# Reading a nanobody interface with THEM4

The starting design is a 118-residue nanobody that sits against strands and loops of its target, acyl-coenzyme A thioesterase THEM4 from unclassified Candidatus Omnitrophota. All structures and binding effects here are computed, so experiments might show something different.

Target: MAELELADDKMCFGCGRENPAGLKLSFDLDREAGTLTTRWTPAKIHQGYREITHGGMLGLVLDELMGNLLWLTGRPAVTAEMTVRFLKPLRVGETVTCQARVERERGRVFWVRSKAVGSAGIVAEAEARCVHIKEKKE

Starting design: QVKLEESGGGLVQAGGSLRLSCAASGRTFSLHAMGWFRQTPGKERELVAAIEIETGKAHYADSVKGRFTISRDNAKSTVYLQMNSLKPEDTAVYYCAAADTSDMKEYWGPGTQVTVSS

Here is the predicted structure of the unmutated complex.
Amino acid sequence: MAELELADDKMCFGCGRENPAGLKLSFDLDREAGTLTTRWTPAKIHQGYREITHGGMLGLVLDELMGNLLWLTGRPAVTAEMTVRFLKPLRVGETVTCQARVERERGRVFWVRSKAVGSAGIVAEAEARCVHIKEKKE
Amino acid sequence: QVKLEESGGGLVQAGGSLRLSCAASGRTFSLHAMGWFRQTPGKERELVAAIEIETGKAHYADSVKGRFTISRDNAKSTVYLQMNSLKPEDTAVYYCAAADTSDMKEYWGPGTQVTVSS
Repeated sequence: MAELELADDKMCFGCGRENPAGLKLSFDLDREAGTLTTRWTPAKIHQGYREITHGGMLGLVLDELMGNLLWLTGRPAVTAEMTVRFLKPLRVGETVTCQARVERERGRVFWVRSKAVGSAGIVAEAEARCVHIKEKKE
Repeated sequence: QVKLEESGGGLVQAGGSLRLSCAASGRTFSLHAMGWFRQTPGKERELVAAIEIETGKAHYADSVKGRFTISRDNAKSTVYLQMNSLKPEDTAVYYCAAADTSDMKEYWGPGTQVTVSS
């Protein structure tokens, strides 16, 4: 793990602009608040049960958001563990606003939290423990 | 903070109509959605209708589709629930709710009673 170096080749499933199957998430960084925000509207192809978004897709969006917060603030990292609490279902076509912030930092370890807000309120929360990995420069 | 205040509840005969209003005050520029939940004694609070503030897209419980219409007035930070063809089973306390993205929290009004007599 200490020898791993991270590089972005624009093929990330979450935000990669060159990934034809990807979600192409866009992010809004608020440096003063220390938050990263994304919006996502699940399509039919992202469903689990009929008209309900697959929980794993929402987990992927939250993990992507938390990792990009670290990446965009100069701390490239990998997720070592993540917990997602699913509080309410997210319907296909229902826009969710997701926001992440760093809760705690110690050495090379970051604890990052995120929430997802849909039409019926908070639909999910996540917490991740992430470990800094050296960025590969080109 | 966001404060919510409902109005428009009351007693109505089956087949009648009511219009609920919910005014939001405080920090309202970052609201993601507003909507209505209802609760009868001994049951969990259930979603009735919600509207996405930015897009205007509405979401309805199956039990009210075609009878209830949610709408918004963003200039007044107010949402309305037009309830038509009311049935006794619509009797409940109706709560306005809002979800705010600046603090990622839910806000609730005090509730308004709707009673539909047979």

Numbering runs sequentially along each chain, not by an antibody scheme. Residues belong to the binder unless marked as the target's.

In CDR1, H32 lies against target T95, V96, T97, V117 and G118. In CDR2, E52 and K57 hydrogen-bond to the target backbone. A33, A50 and framework F37 cover target S119 and A120, while CDR3 supplies packing through M104 and a salt bridge from E106 to target K88.

## Round 1

Does K to L at position 57 impair binding?

Prediction: Yes, severely.

K57 hydrogen-bonds to the backbone of target G93. Leucine's side chain cannot, which may explain why the variant has no reliable placement.

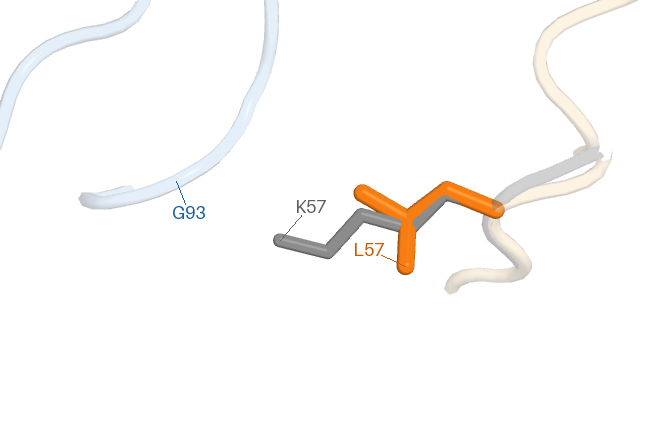
K to L at position 57, overlaid on the earlier pose near target G93, with the old side chain gray, the new orange and the target blue. Dashes in these pictures mark polar contacts in a single prediction; a bond that most other predictions lack is treated as absent in the text.

## Round 2

Is binding increased, decreased or unchanged by A to F at position 99?

Prediction: Increased.

Alanine only grazes the target, whereas phenylalanine rests against target V117, S119, A120 and G121, probably filling spare space. T101 also gains a backbone hydrogen bond to target Q99. F99 joins the running best.

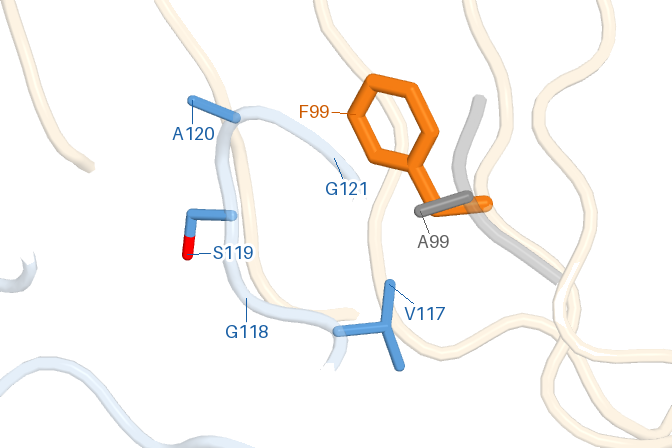
A to F at position 99, beside target V117 through G121.

## Round 3

Do H to R at position 32 and S to L at position 102 compromise recognition?

Prediction: Yes, recognition is badly compromised.

No convincing complex forms. H32 combines packing with hydrogen bonds to target T95, T97 and V117, while S102 merely brushes target Q99. Losing histidine is the likelier cause, though neither mutation is isolated.

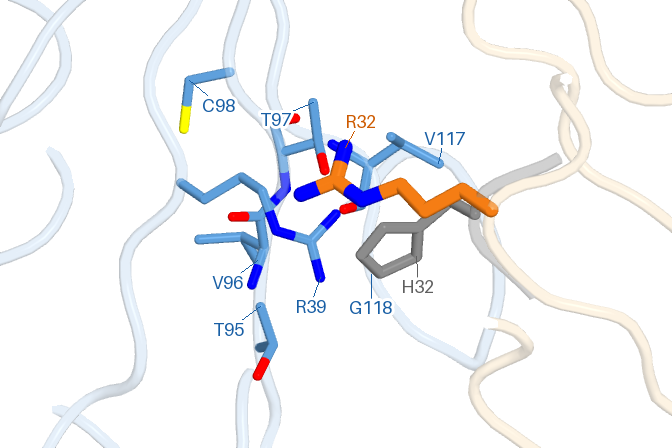
H to R at position 32, overlaid on the earlier pose near target T95, T97 and V117.

## Round 4

Up, down or flat: where does binding go with A to N at position 50 and M to E at position 104?

Prediction: Sharply down.

A50 sits against target S119, and M104 covers target Q99, K115, A116 and V117. Asparagine may crowd the first site, or glutamate may bury a charge at the second. The variant's pose is too uncertain to say.

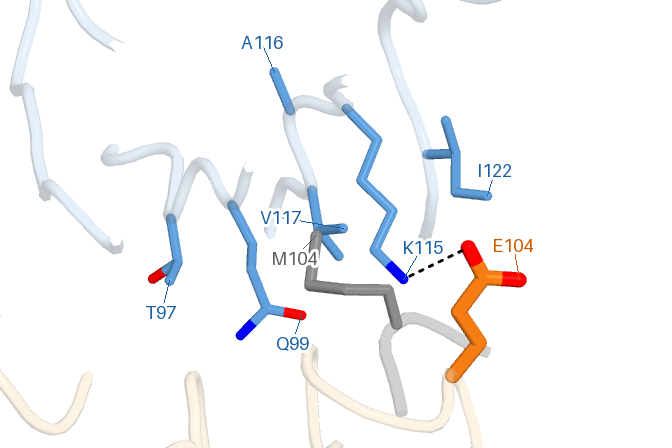
M to E at position 104, near target Q99, K115, A116 and V117.

## Round 5

True or false: E to M at position 52 with S to N at position 102 changes binding very little?

Prediction: False; binding deteriorates greatly.

The variant finds no dependable pose. Methionine cannot reproduce E52's hydrogen bond to the backbone of target T95, plausibly a greater loss than S102's glancing contact.

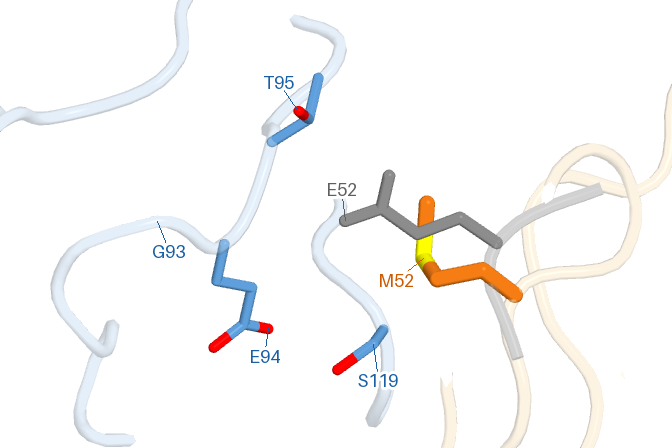
E to M at position 52, near target E94 and T95.

## Round 6

Do K to L at position 57 and F to H at position 99 impair binding?

Prediction: Yes, heavily.

Placement is again unreliable. L57 was already damaging alone, so the cost of a smaller, more polar ring against target V117 and its adjoining loop remains unknown.

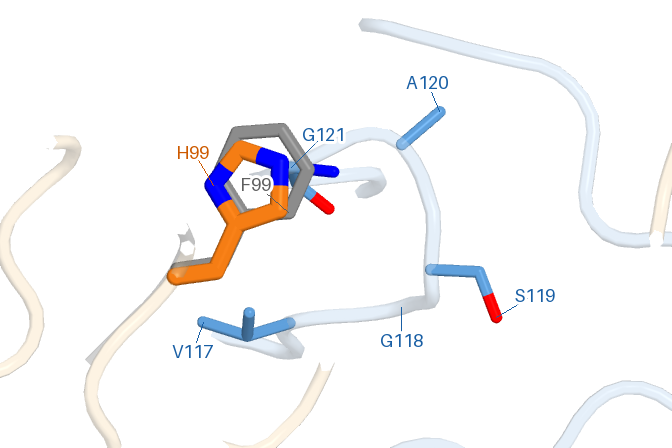
F to H at position 99, beside target V117 through G121.

## Round 7

Is binding increased, decreased or unchanged by A to L at position 50 with F to Y at position 99?

Prediction: Greatly decreased.

A50 and F99 both touch target S119. Enlarging both may crowd that loop, but there is no trustworthy pose to check.

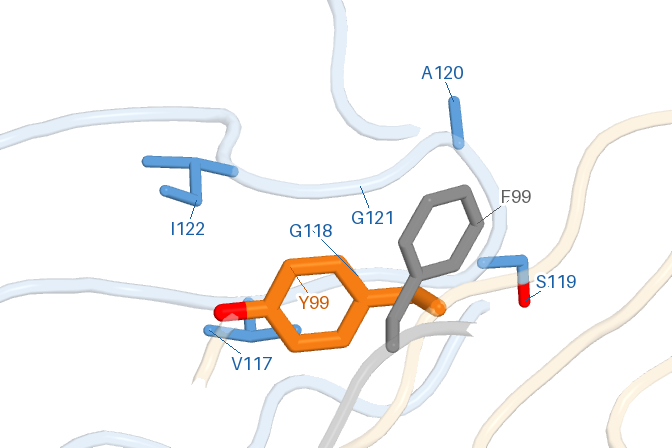
F to Y at position 99, beside target V117 through I122.

## Round 8

Do H to R at position 59 and S to K at position 102 compromise recognition?

Prediction: No, recognition improves.

H59 has no stable target contact in the running best. The longer arginine forms a salt bridge with target E94, hydrogen-bonds to target S119 and leans on target R91. L47 also meets target A120. K102, like serine, only skims target Q99, so R59 seems the likelier contributor, though this is untested. Both mutations carry forward.

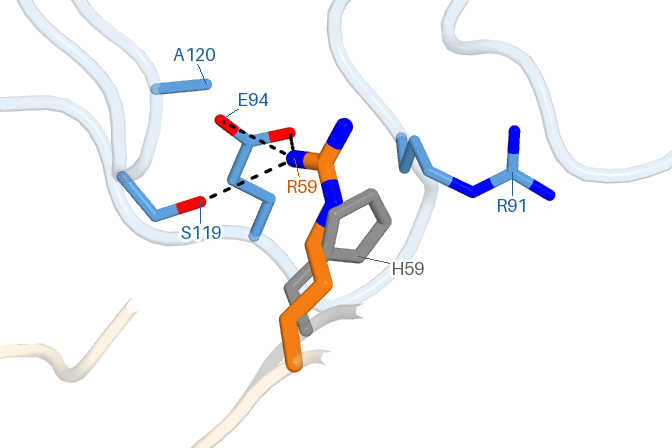
H to R at position 59, near target R91, E94 and S119.

## Round 9

Up, down or flat: how does E to D at position 52 affect binding?

Prediction: Down.

Aspartate keeps the charge but loses the hydrogen bond to the backbone of target T95, presumably through shorter reach. Target R39 gains a salt bridge from D52 and a hydrogen bond from H32, apparently without making up the loss.

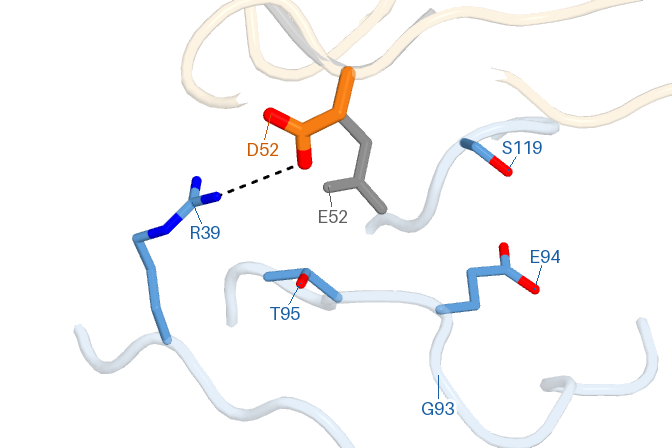
E to D at position 52, near target R39 and T95.

## Round 10

True or false: A to E at position 50 with E to T at position 52 hardly changes binding?

Prediction: False; binding falls steeply.

No credible pose emerges. Glutamate may be too bulky beside target S119, and threonine too short to reach the backbone of target T95.

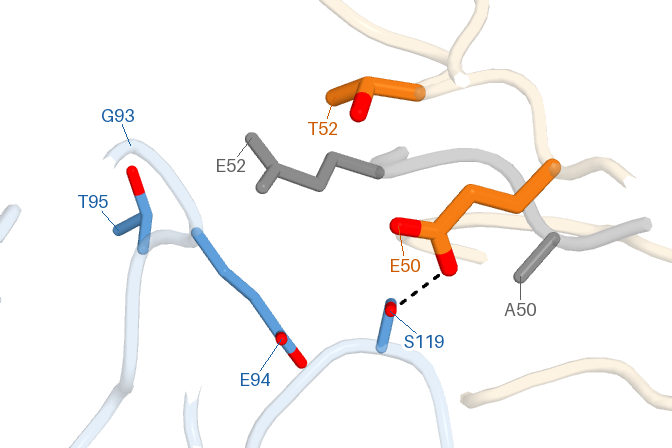
A to E at position 50 and E to T at position 52, near target T95 and S119.

## Round 11

Do A to T at position 58 and T to E at position 101 impair binding?

Prediction: No, they improve it.

E101 preserves threonine's contacts, adding a hydrogen bond to target T97 and a salt bridge to target R39, which E54 gives up. Neighboring K102 gains a salt bridge to target D30 and a backbone hydrogen bond to target Q99. Position 58 makes no lasting contact before or after, suggesting that the gain comes from CDR3. Both mutations enter the running best.

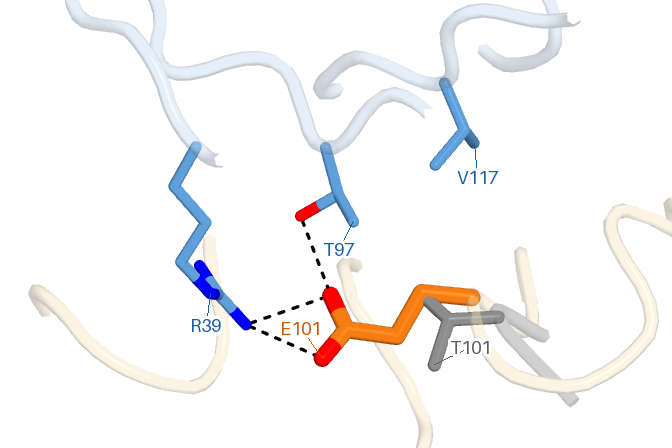
T to E at position 101, near target R39 and T97.

## Round 12

Is binding increased, decreased or unchanged by E to S at position 52 with F to Y at position 99?

Prediction: Strongly decreased.

The complex cannot be placed with confidence. Serine probably falls short of target T95, which E52 both hydrogen-bonds to and rests against, while tyrosine adds a hydroxyl at a packing site.

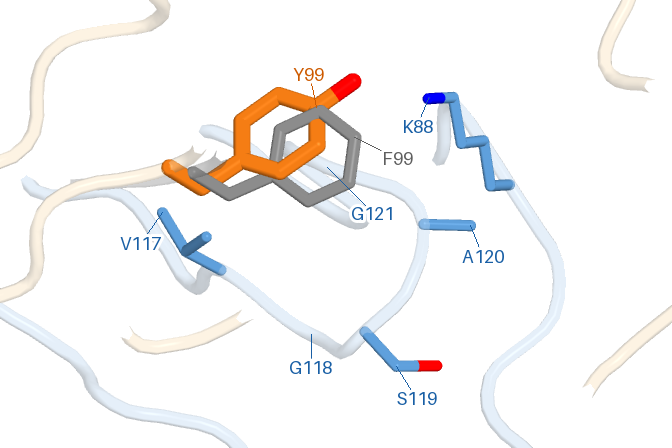
F to Y at position 99, near target K88 and V117 through G121.

## Round 13

Do F to Y at position 99 and M to W at position 104 compromise recognition?

Prediction: Yes, severely.

W104 reaches target R101 and S114 but abandons methionine's contacts with target A116 and V117. Target S119 loses both its packing with position 99 and its hydrogen bond from R59. The larger side chains seem to disturb the fit.

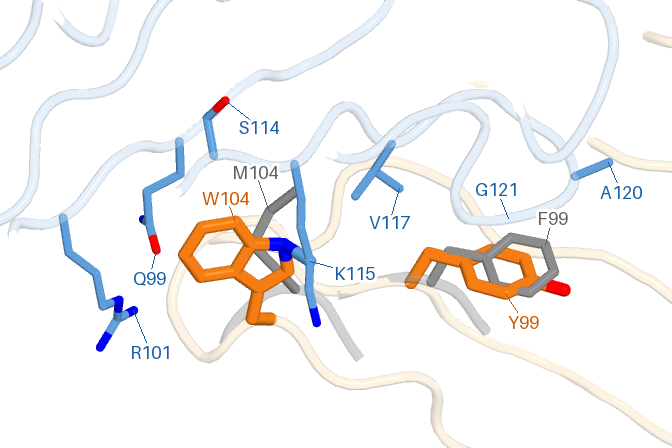
M to W at position 104 and F to Y at position 99, near target K115, V117 and A120.

## Round 14

Up, down or flat: where does binding go with E to Y at position 52 and E to P at position 101?

Prediction: Far down.

Y52 retains the hydrogen bond to the backbone of target T95. P101 still touches target T97 but loses the hydrogen bond there and the salt bridge to target R39. Positions 101 and 102 both lose backbone hydrogen bonds to target Q99. Proline, lacking charge and a backbone NH, is the stronger suspect.

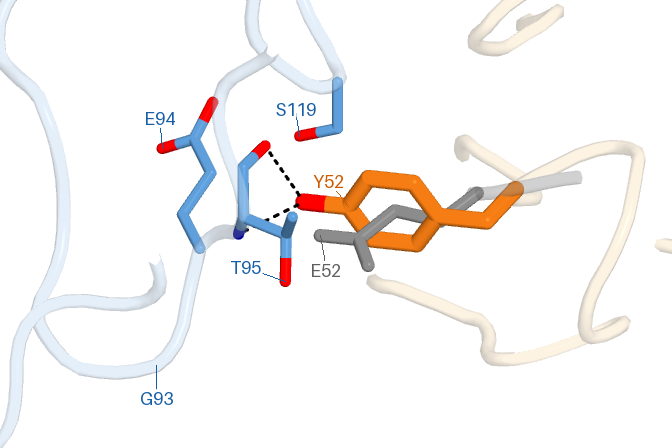
E to Y at position 52, near target T95 and S119.

## Round 15

True or false: compared with the running best, A to V at position 50 changes binding very little?

Prediction: True.

Valine meets target S119 as alanine does, although F99 loses contact with target V117. A little extra nonpolar bulk appears tolerable but brings no benefit, so A50 stays.

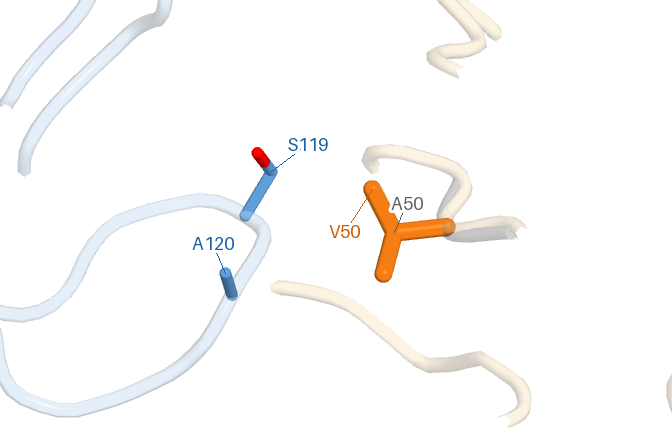
A to V at position 50, near target S119 and A120.

## Round 16

Does F to Y at position 99, on its own, impair binding?

Prediction: Yes, binding is impaired.

Tyrosine keeps the ring's contacts and adds a hydrogen bond to the backbone of target A120. However, F37 leaves target A120, and E106 loses its salt bridge to target K88 and its hydrogen bond to the backbone of target I122. Accommodating the hydroxyl seems to cost more than it earns, and F99 stays.

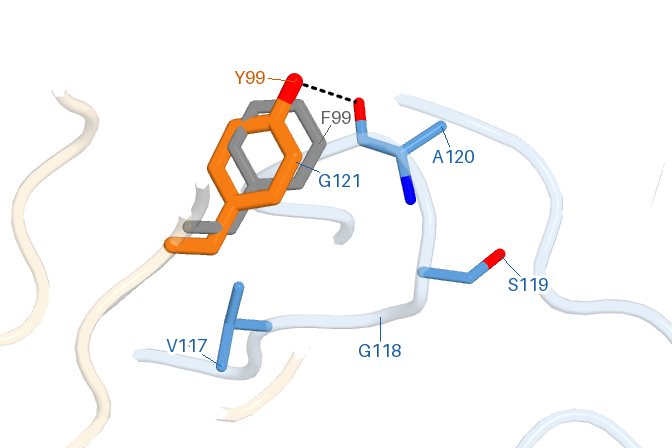
F to Y at position 99, beside target V117 through G121.

## What this target wants

The overall best is the design from round 11, predicted to be far better than the start. It carries T58, R59, F99, E101 and K102.

Final design: QVKLEESGGGLVQAGGSLRLSCAASGRTFSLHAMGWFRQTPGKERELVAAIEIETGKTRYADSVKGRFTISRDNAKSTVYLQMNSLKPEDTAVYYCAAFDEKDMKEYWGPGTQVTVSS

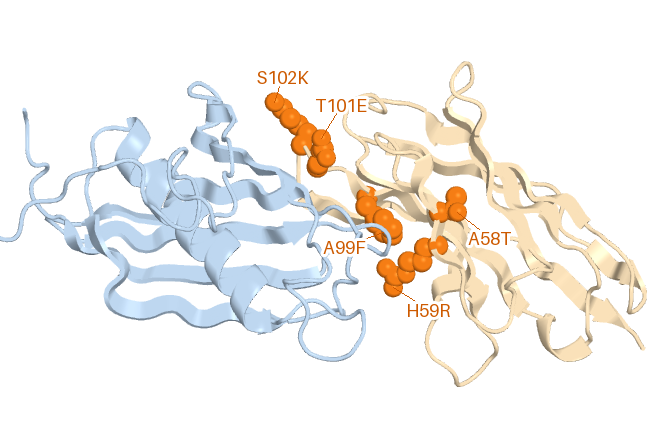
The final complex, with the target pale blue, the binder pale orange and side chains changed from the start as orange spheres.

The predictions favor close packing around target V117 through G121: phenylalanine at 99, flexible methionine at 104, F37 alongside, and alanine or valine at 50. They also favor side chains that hydrogen-bond to the target backbone, namely H32, E52 and K57.

Around these, the favored design pairs opposite charges: R59 with target E94 (despite the nearby like charge of target R91), E101 with target R39, K102 with target D30, and E106 with target K88.

On single mutations, the predictions argue against leucine at 57, aspartate at 52 and tyrosine at 99. Evidence from pairs, which is less certain, also discourages arginine at 32, bulkier or polar residues at 50, proline at 101, and glutamate or tryptophan at 104.